Engineer: The target is peptidyl-tRNA hydrolase from Agaricomycotina: MLARTLRRMSTQVKTVASGATGAAEGEGSAPKPTGLVMQIVVRRDLMTTHDWPVGPLMAQAAHAASAVQHLHAEHPDMKRYLAGDDGRGWMSMRKALLEVADEDALQRLHASLDKAGIPHHLWVEEPEHFPTALALVPNKRGKAVKRALDEAGATLWK

The starting minibinder is: MTEFERRAARVRELYRRLEAEGAAGLSLAEMMELREITIGLREARDAAPEPDPELQAILELGLAVYAELRKHYGV

A model of the two together, with the target as the first chain:
Amino acid sequence: MLARTLRRMSTQVKTVASGATGAAEGEGSAPKPTGLVMQIVVRRDLMTTHDWPVGPLMAQAAHAASAVQHLHAEHPDMKRYLAGDDGRGWMSMRKALLEVADEDALQRLHASLDKAGIPHHLWVEEPEHFPTALALVPNKRGKAVKRALDEAGATLWK
Amino acid sequence: MTEFERRAARVRELYRRLEAEGAAGLSLAEMMELREITIGLREARDAAPEPDPELQAILELGLAVYAELRKHYGV
């Protein structure tokens, strides 16, 4: 009896404390989504032409994501993507996995992103020494990002 | 023996074992060794003042062996 009453009172006290004004009510609400998405682009031809199994293919996406996170750790959008408003942004990191046809398409995307000043990282796999994937710093997929992806023929990996 | 000769002999040995025993006959440690050898061969090719067909052939053989090990080990 008493334990159930104390739990009810604790919940109600938290609720009552937050209800003084409209600004105060915002303190108890869930953090707003960042709206940031990391696009990861992987070459389809690694699977179809180079006969790579799915494990190494997935590793390319992981390489690109880890590298862009490391190399751009100080970028404001990267910090916000990982921390969010409450230090827990990493629990809701959104990633979009895209494909492009081949190395030429990936290099064109890289060049377009560079020209547009869009921060990203191109992963070069060893020992083959060719690019396999790239990852963009998390972003809200603005017009410049969309255009670069569309021009390279980047589509969702299916 | 030159560095190239050592690398080439090792690549050929790993290739012979791949043919005889399949990828399961080569260890992950040997795969990592081959990775280093193959990087070194590419660097030597890129530093060479003229194309070296034997160097290129050994580099390609190393990459072919590595591709089979990548399939086997999933890395």

Analyst: Nothing here is measured; every structure and effect on binding is a model's prediction.

Engineer: Is I39L/L59M/Y66F/G74H an improvement or a regression over the start?

Analyst: A predicted regression. Binder L39 and F66 still rest on target P127, M59 makes no steady contact, and loop residue H74 reaches target P53. Binder R42 gains a hydrogen bond to the target's backbone, but binder K71 loses its salt bridge to target D51, which may be the cost.

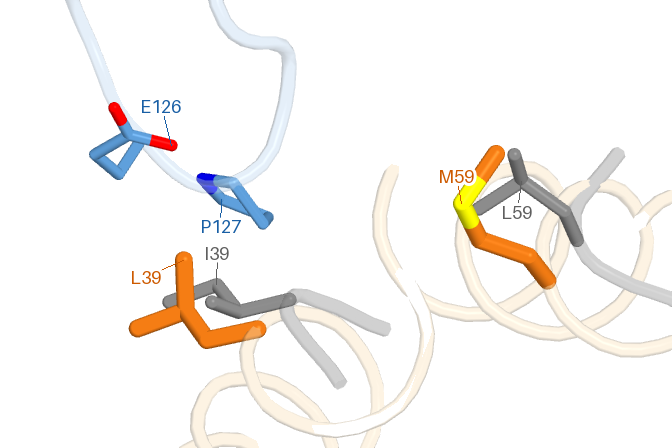
I39L/L59M with target E126 and P127, showing old side chains in gray, new ones in orange and target residues in blue. Throughout, dashed lines are the polar contacts of just the one model drawn; the description keeps to bonds found in a majority of the models.

Engineer: Is the A9R/Q56D variant a better binder than the running best?

Analyst: No, they are predicted to be on par. These positions, on helices 1 and 3, have no lasting contact with the target before or after. The start remains the running best.

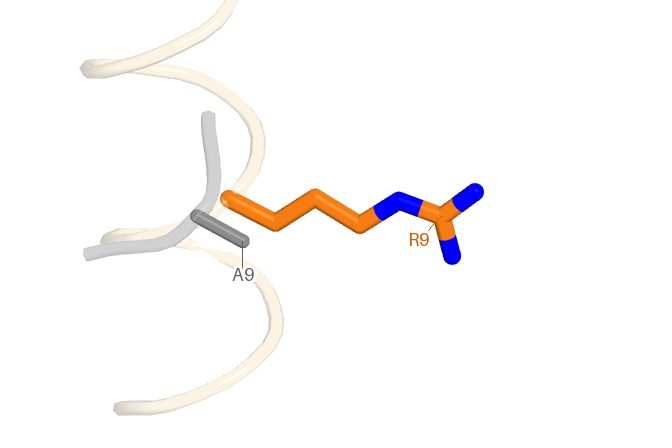
A9R, with no target residue near enough to draw.

Engineer: Is R35K/I39N/R42E/K71L an upgrade?

Analyst: No, a large predicted downgrade, with no reliable placement on the target. Binder R42 and K71 originally pair with target E126 and D51. Reversing one charge and removing the other probably suits this acidic surface poorly, though neither substitution is isolated.

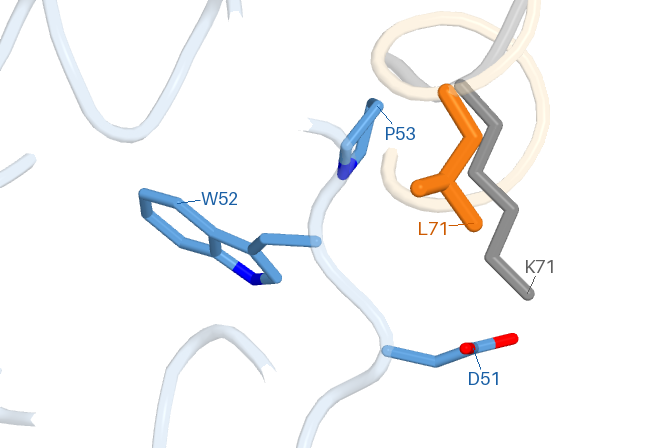
K71L laid onto the earlier design's pose, beside target D51, W52 and P53.

Engineer: Does L63F/R70P improve binding or set it back?

Analyst: It is predicted to set it far back, leaving the pose uncertain. In the running best, L63 leans on target P127, while R70 lies against target W52 and P56 and bridges to target E125 and E128. Proline removes that charge and probably distorts helix 3.

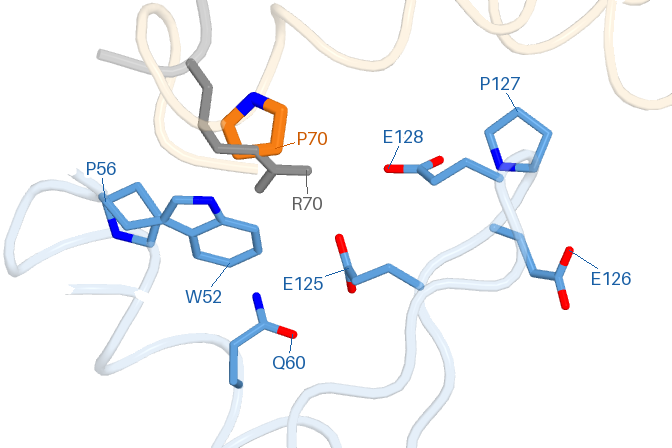
R70P among target W52, P56, E125 and E128.

Engineer: Does G74S/V75I make a better binder?

Analyst: Yes, a better one in the predictions, and it becomes the running best. In the binder's terminal loop, position 74 only grazes target G55 and P56, and position 75 grazes the same proline, both before and after. The contacts don't explain the gain.

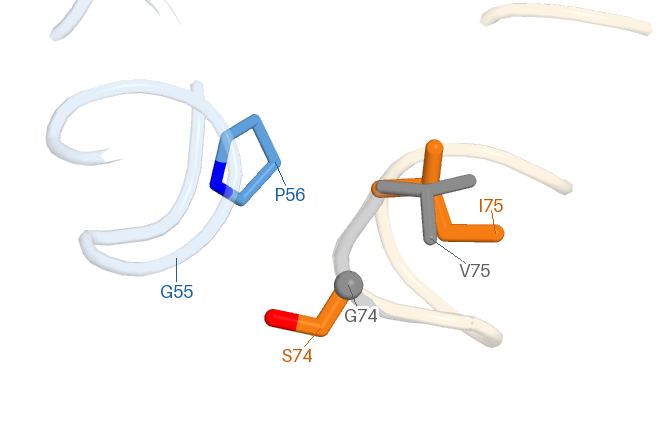
G74S/V75I beside target G55 and P56.

Engineer: Is Y66K/R70N an upgrade?

Analyst: No, a steep computed downgrade, without a trustworthy pose. Helix 3 gives up the aromatic ring against target P127 and the arginine pairing with target E125 and E128. Short, neutral asparagine cannot form those salt bridges.

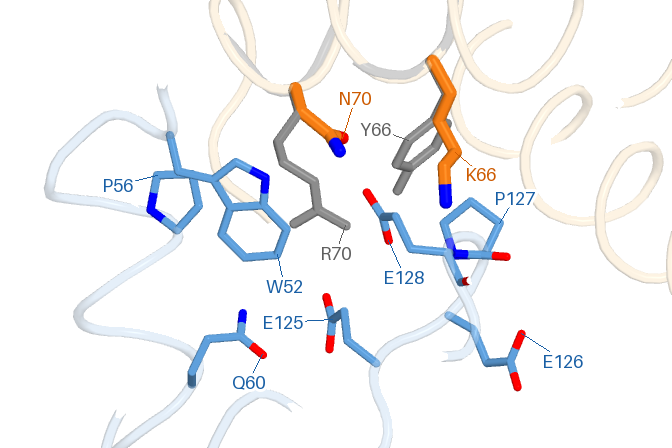
Y66K/R70N laid onto the earlier design's pose, near target W52, E125, P127 and E128.

Engineer: Is Y66W/R70W an improvement or a regression?

Analyst: A large predicted regression, with no dependable placement. Tryptophan can stack on prolines such as target P127 and P56, but two bulky rings a helical turn apart may not fit, and binder R70's charge is gone again.

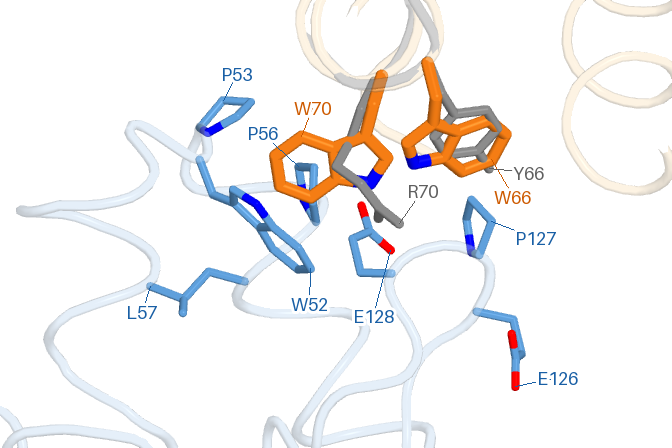
Y66W/R70W laid onto the earlier design's pose, near target W52, P56 and P127.

Engineer: Is the R35I/I39V/R42K/K71R variant a better binder?

Analyst: No, it is expected to be far poorer, and its pose is unresolved. Binder positions 42 and 71, which pair with target E126 and D51 in the running best, stay positive, so those charges alone seem insufficient. Side-chain shape, or helix 2's fit around target P127, may matter too.

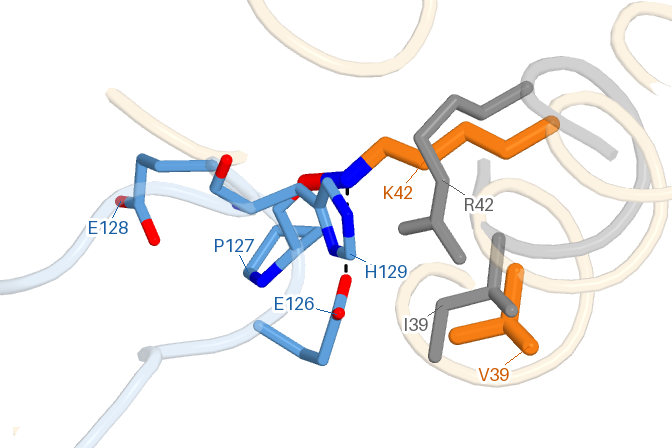
R42K/I39V beside target E126, P127, E128 and H129.

Engineer: Is I39V/L63Y an upgrade?

Analyst: No, a predicted downgrade. The smaller binder V39 still meets target E126 and P127. Binder Y63 adds a hydrogen bond to target P127's backbone and contact with target E128, while binder R42's hydrogen bond moves from target H129 to that backbone. Added contacts evidently don't guarantee a gain, and the cause is unclear.

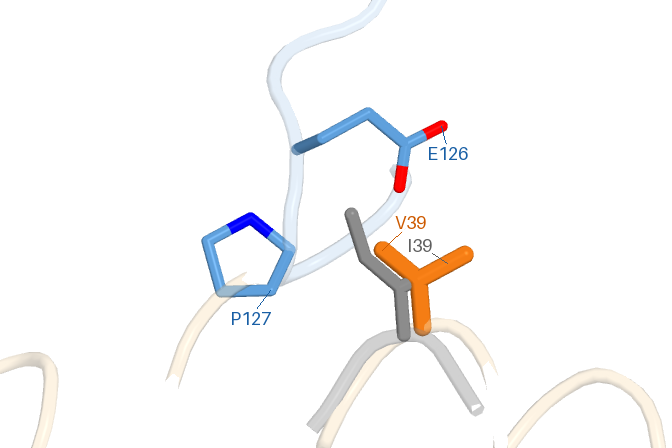
I39V beside target E126 and P127.

Engineer: Is T38I/R42H/R70M/S74H a step forward or back?

Analyst: A step back, as modelled. Binder I38 stays on target P127, H42 stays on target H129, and M70 and H74 both reach target P53. However, the salt bridges to target E125, E126 and E128 disappear, and binder L63 leaves target P127. Losing the charge pairing is a plausible cause.

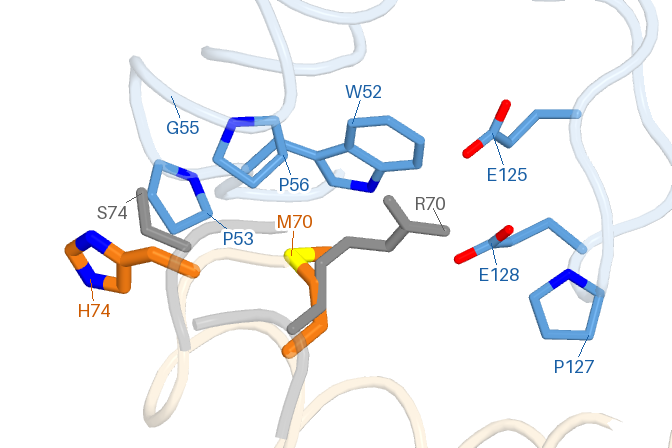
R70M/S74H near target W52, P53, P56, E125 and E128.

Engineer: Does R35K/L63F/Y66M bind better than the running best?

Analyst: No, its predicted binding is poorer. Binder position 35 shifts from target P127 to E126, while binder F63 and M66 remain on the proline, with F63 also reaching target E128. Binder R42 loses its hydrogen bond to target H129. The original side chains may enclose the proline more snugly.

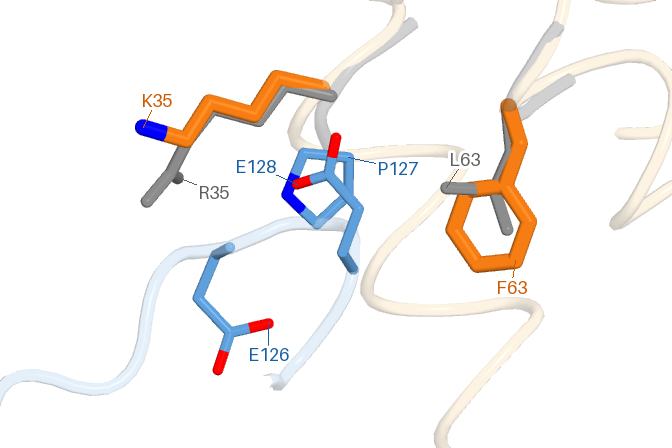
L63F/R35K around target E126, P127 and E128.

Engineer: Is R35L/I39K an upgrade?

Analyst: No, a large predicted downgrade. On helix 2, L35 contacts target E126 and P127, but K39 merely brushes the glutamate where isoleucine lay against both. Binder T38 also leaves the proline. Even beside an acidic residue, position 39 appears to need nonpolar packing more than positive charge.

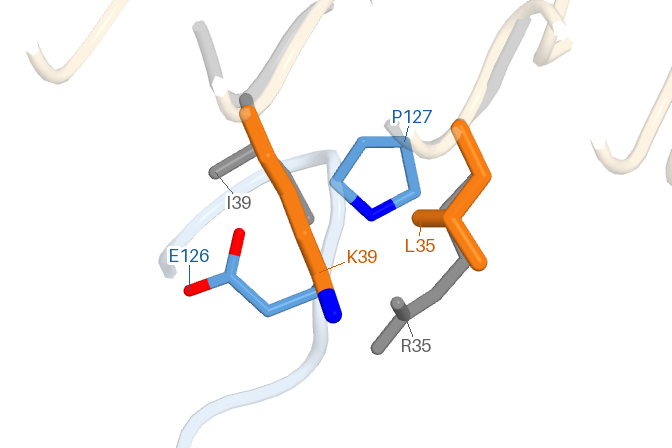
R35L/I39K beside target E126 and P127.

Engineer: Is L63I/Y66K an improvement or a regression?

Analyst: A severe computed regression, with no convincing pose. Both original helix 3 residues sit against target P127. Y66K now accompanies a large loss even with binder R70 intact, suggesting lysine replaces the ring poorly, although branching close to the backbone in I63 could contribute.

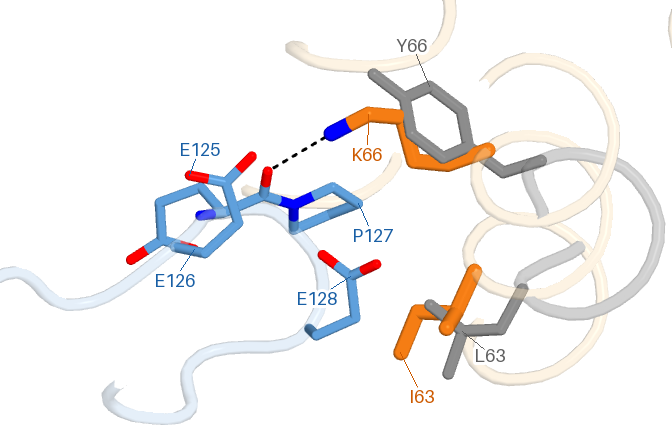
Y66K/L63I near target E125, E126, P127 and E128.

Engineer: Is the R42L/K71I variant a better binder?

Analyst: No, it is predicted to be poorer. Binder L42 keeps contact with target H129, and I71 only skims target D51 and P53. Neither nonpolar side chain can keep the salt bridges to target E126 and D51, which likely explains the decline.

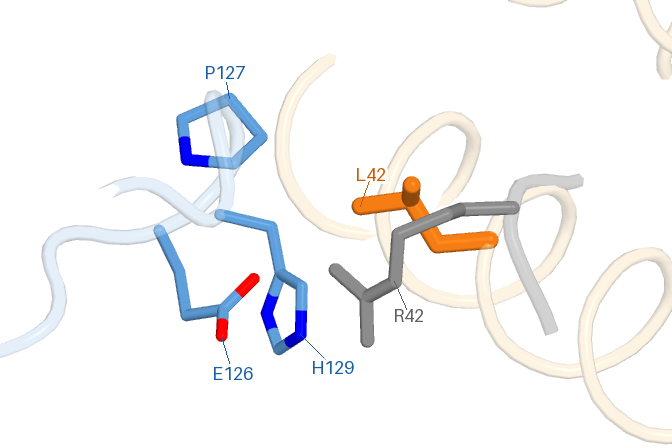
R42L beside target E126, P127 and H129.

Engineer: Is R35H/I39M/R70F an upgrade?

Analyst: No, a major predicted downgrade, and the binder cannot be placed confidently. Two helix 2 residues touching target P127 change together. Phenylalanine might suit target W52, but offers target E125 and E128 no countercharge.

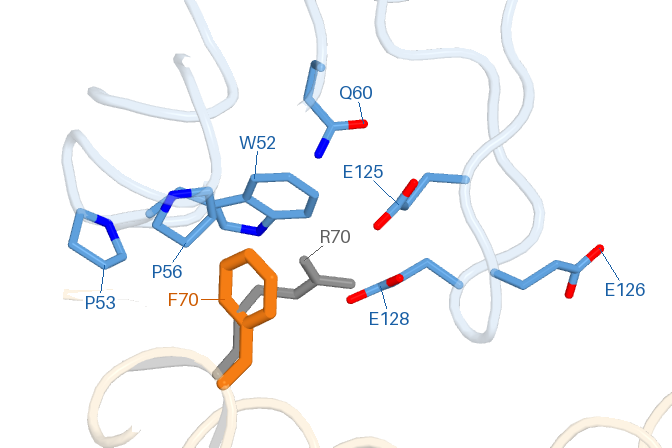
R70F laid onto the earlier design's pose, near target W52, P56, E125 and E128.

Engineer: Is A24S/A29E/T38I/A64R an improvement or a regression?

Analyst: A predicted improvement, and all four carry forward. Only position 38, on helix 2, steadily touches the target, and isoleucine may suit the nonpolar ring of target P127 better than threonine. Binder L63 gains contact with target E128, while binder R42 loses its hydrogen bond to target H129. T38I also appears in an earlier, poorer variant and is never isolated, so credit is uncertain.

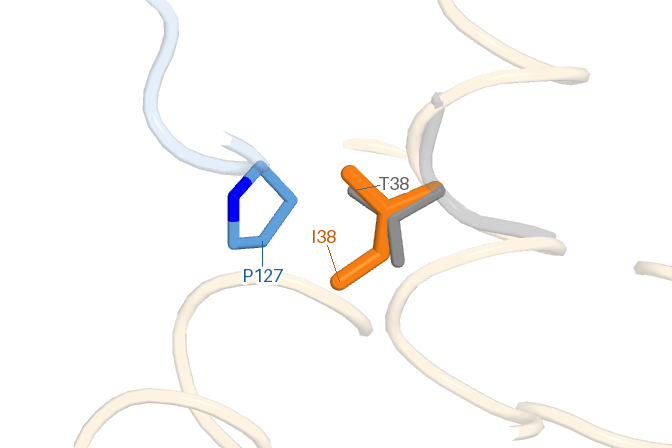
T38I beside target P127.

Engineer: Does R42S/L63H/R70K/K71H make a better binder?

Analyst: No, a far poorer one by prediction. Binder S42 loses hold of the target, H63 only grazes target P127 and E128, and H71 scarcely reaches target D51. Binder K70 keeps the salt bridge to target E128 but not E125, suggesting arginine's broader charged group is better at spanning both.

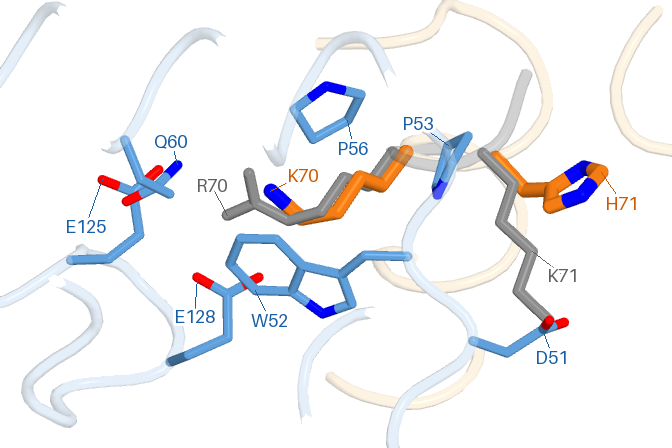
R70K/K71H near target D51, W52, E125 and E128.

Engineer: Is I38V/I39V/R70E an upgrade?

Analyst: No, a large modelled downgrade, with no reliable pose. The valines trim helix 2's packing surface for target P127, and binder E70 would face target E125 and E128, probably turning attraction into repulsion.

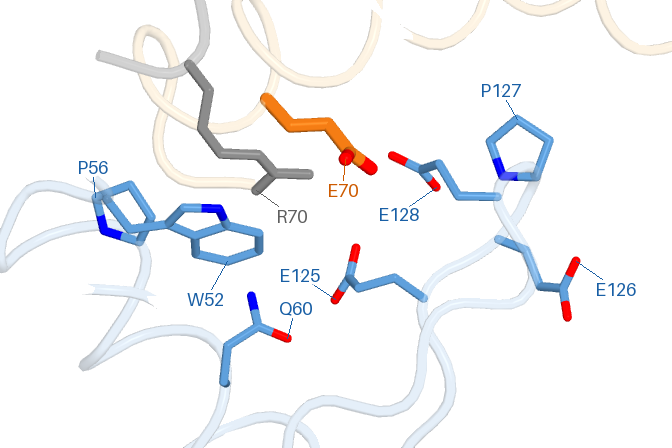
R70E among target W52, P56, E125 and E128.

Engineer: Is L55N/L59R/V65I an improvement or a regression?

Analyst: A predicted improvement, giving a new running best. On helix 3, R59 forms hydrogen bonds to the backbone of target P127 and E128, where leucine had no steady contact. Binder positions 55 and 65 stay off the target, and binder R70 loses contact with target P56. The new bonds plausibly drive the gain, though L59R is not isolated.

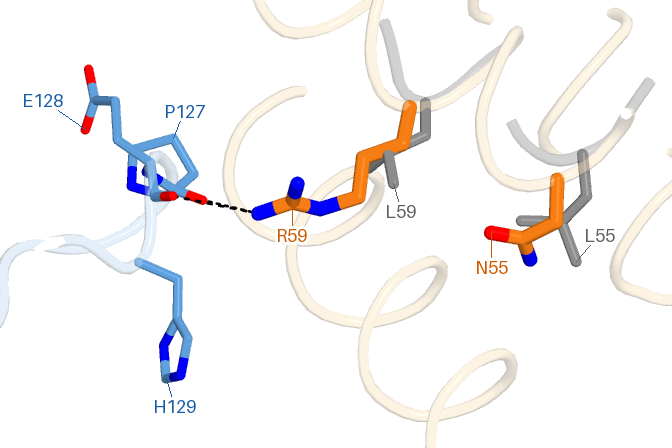
L59R/L55N with target P127, E128 and H129.

Engineer: Which design is best overall?

Analyst: The one carrying A24S/A29E/T38I/L55N/L59R/A64R/V65I/G74S/V75I. It is predicted to bind far better than the start, with a confidently modelled interface: MTEFERRAARVRELYRRLEAEGASGLSLEEMMELREIIIGLREARDAAPEPDPENQAIRELGLRIYAELRKHYSI

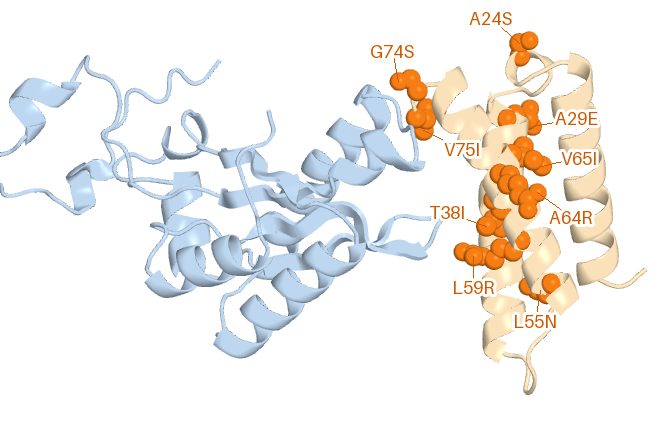
The final complex, with the target pale blue, the binder pale orange and side chains that differ from the start as orange spheres.

Engineer: What does this target want from a binder?

Analyst: The predictions favor enclosing target P127 with helices 2 and 3, using the long side chain of binder R35, aliphatic I38, I39 and L63, and aromatic Y66. Around that patch they favor positive partners for the target's acids: binder R42 for target E126, binder R70 for target E125 and E128, and binder K71 for target D51. Binder R70 also lies against target W52, binder R59 donates hydrogen bonds to the backbone of target P127 and E128, and the small binder S74 rests on target P53.

Because substitutions come in groups, these preferences are inferences. The predictions argue against lysine at binder positions 39 or 66, and against removing or reversing the positive charges, especially by replacing binder R42 or R70, even with lysine.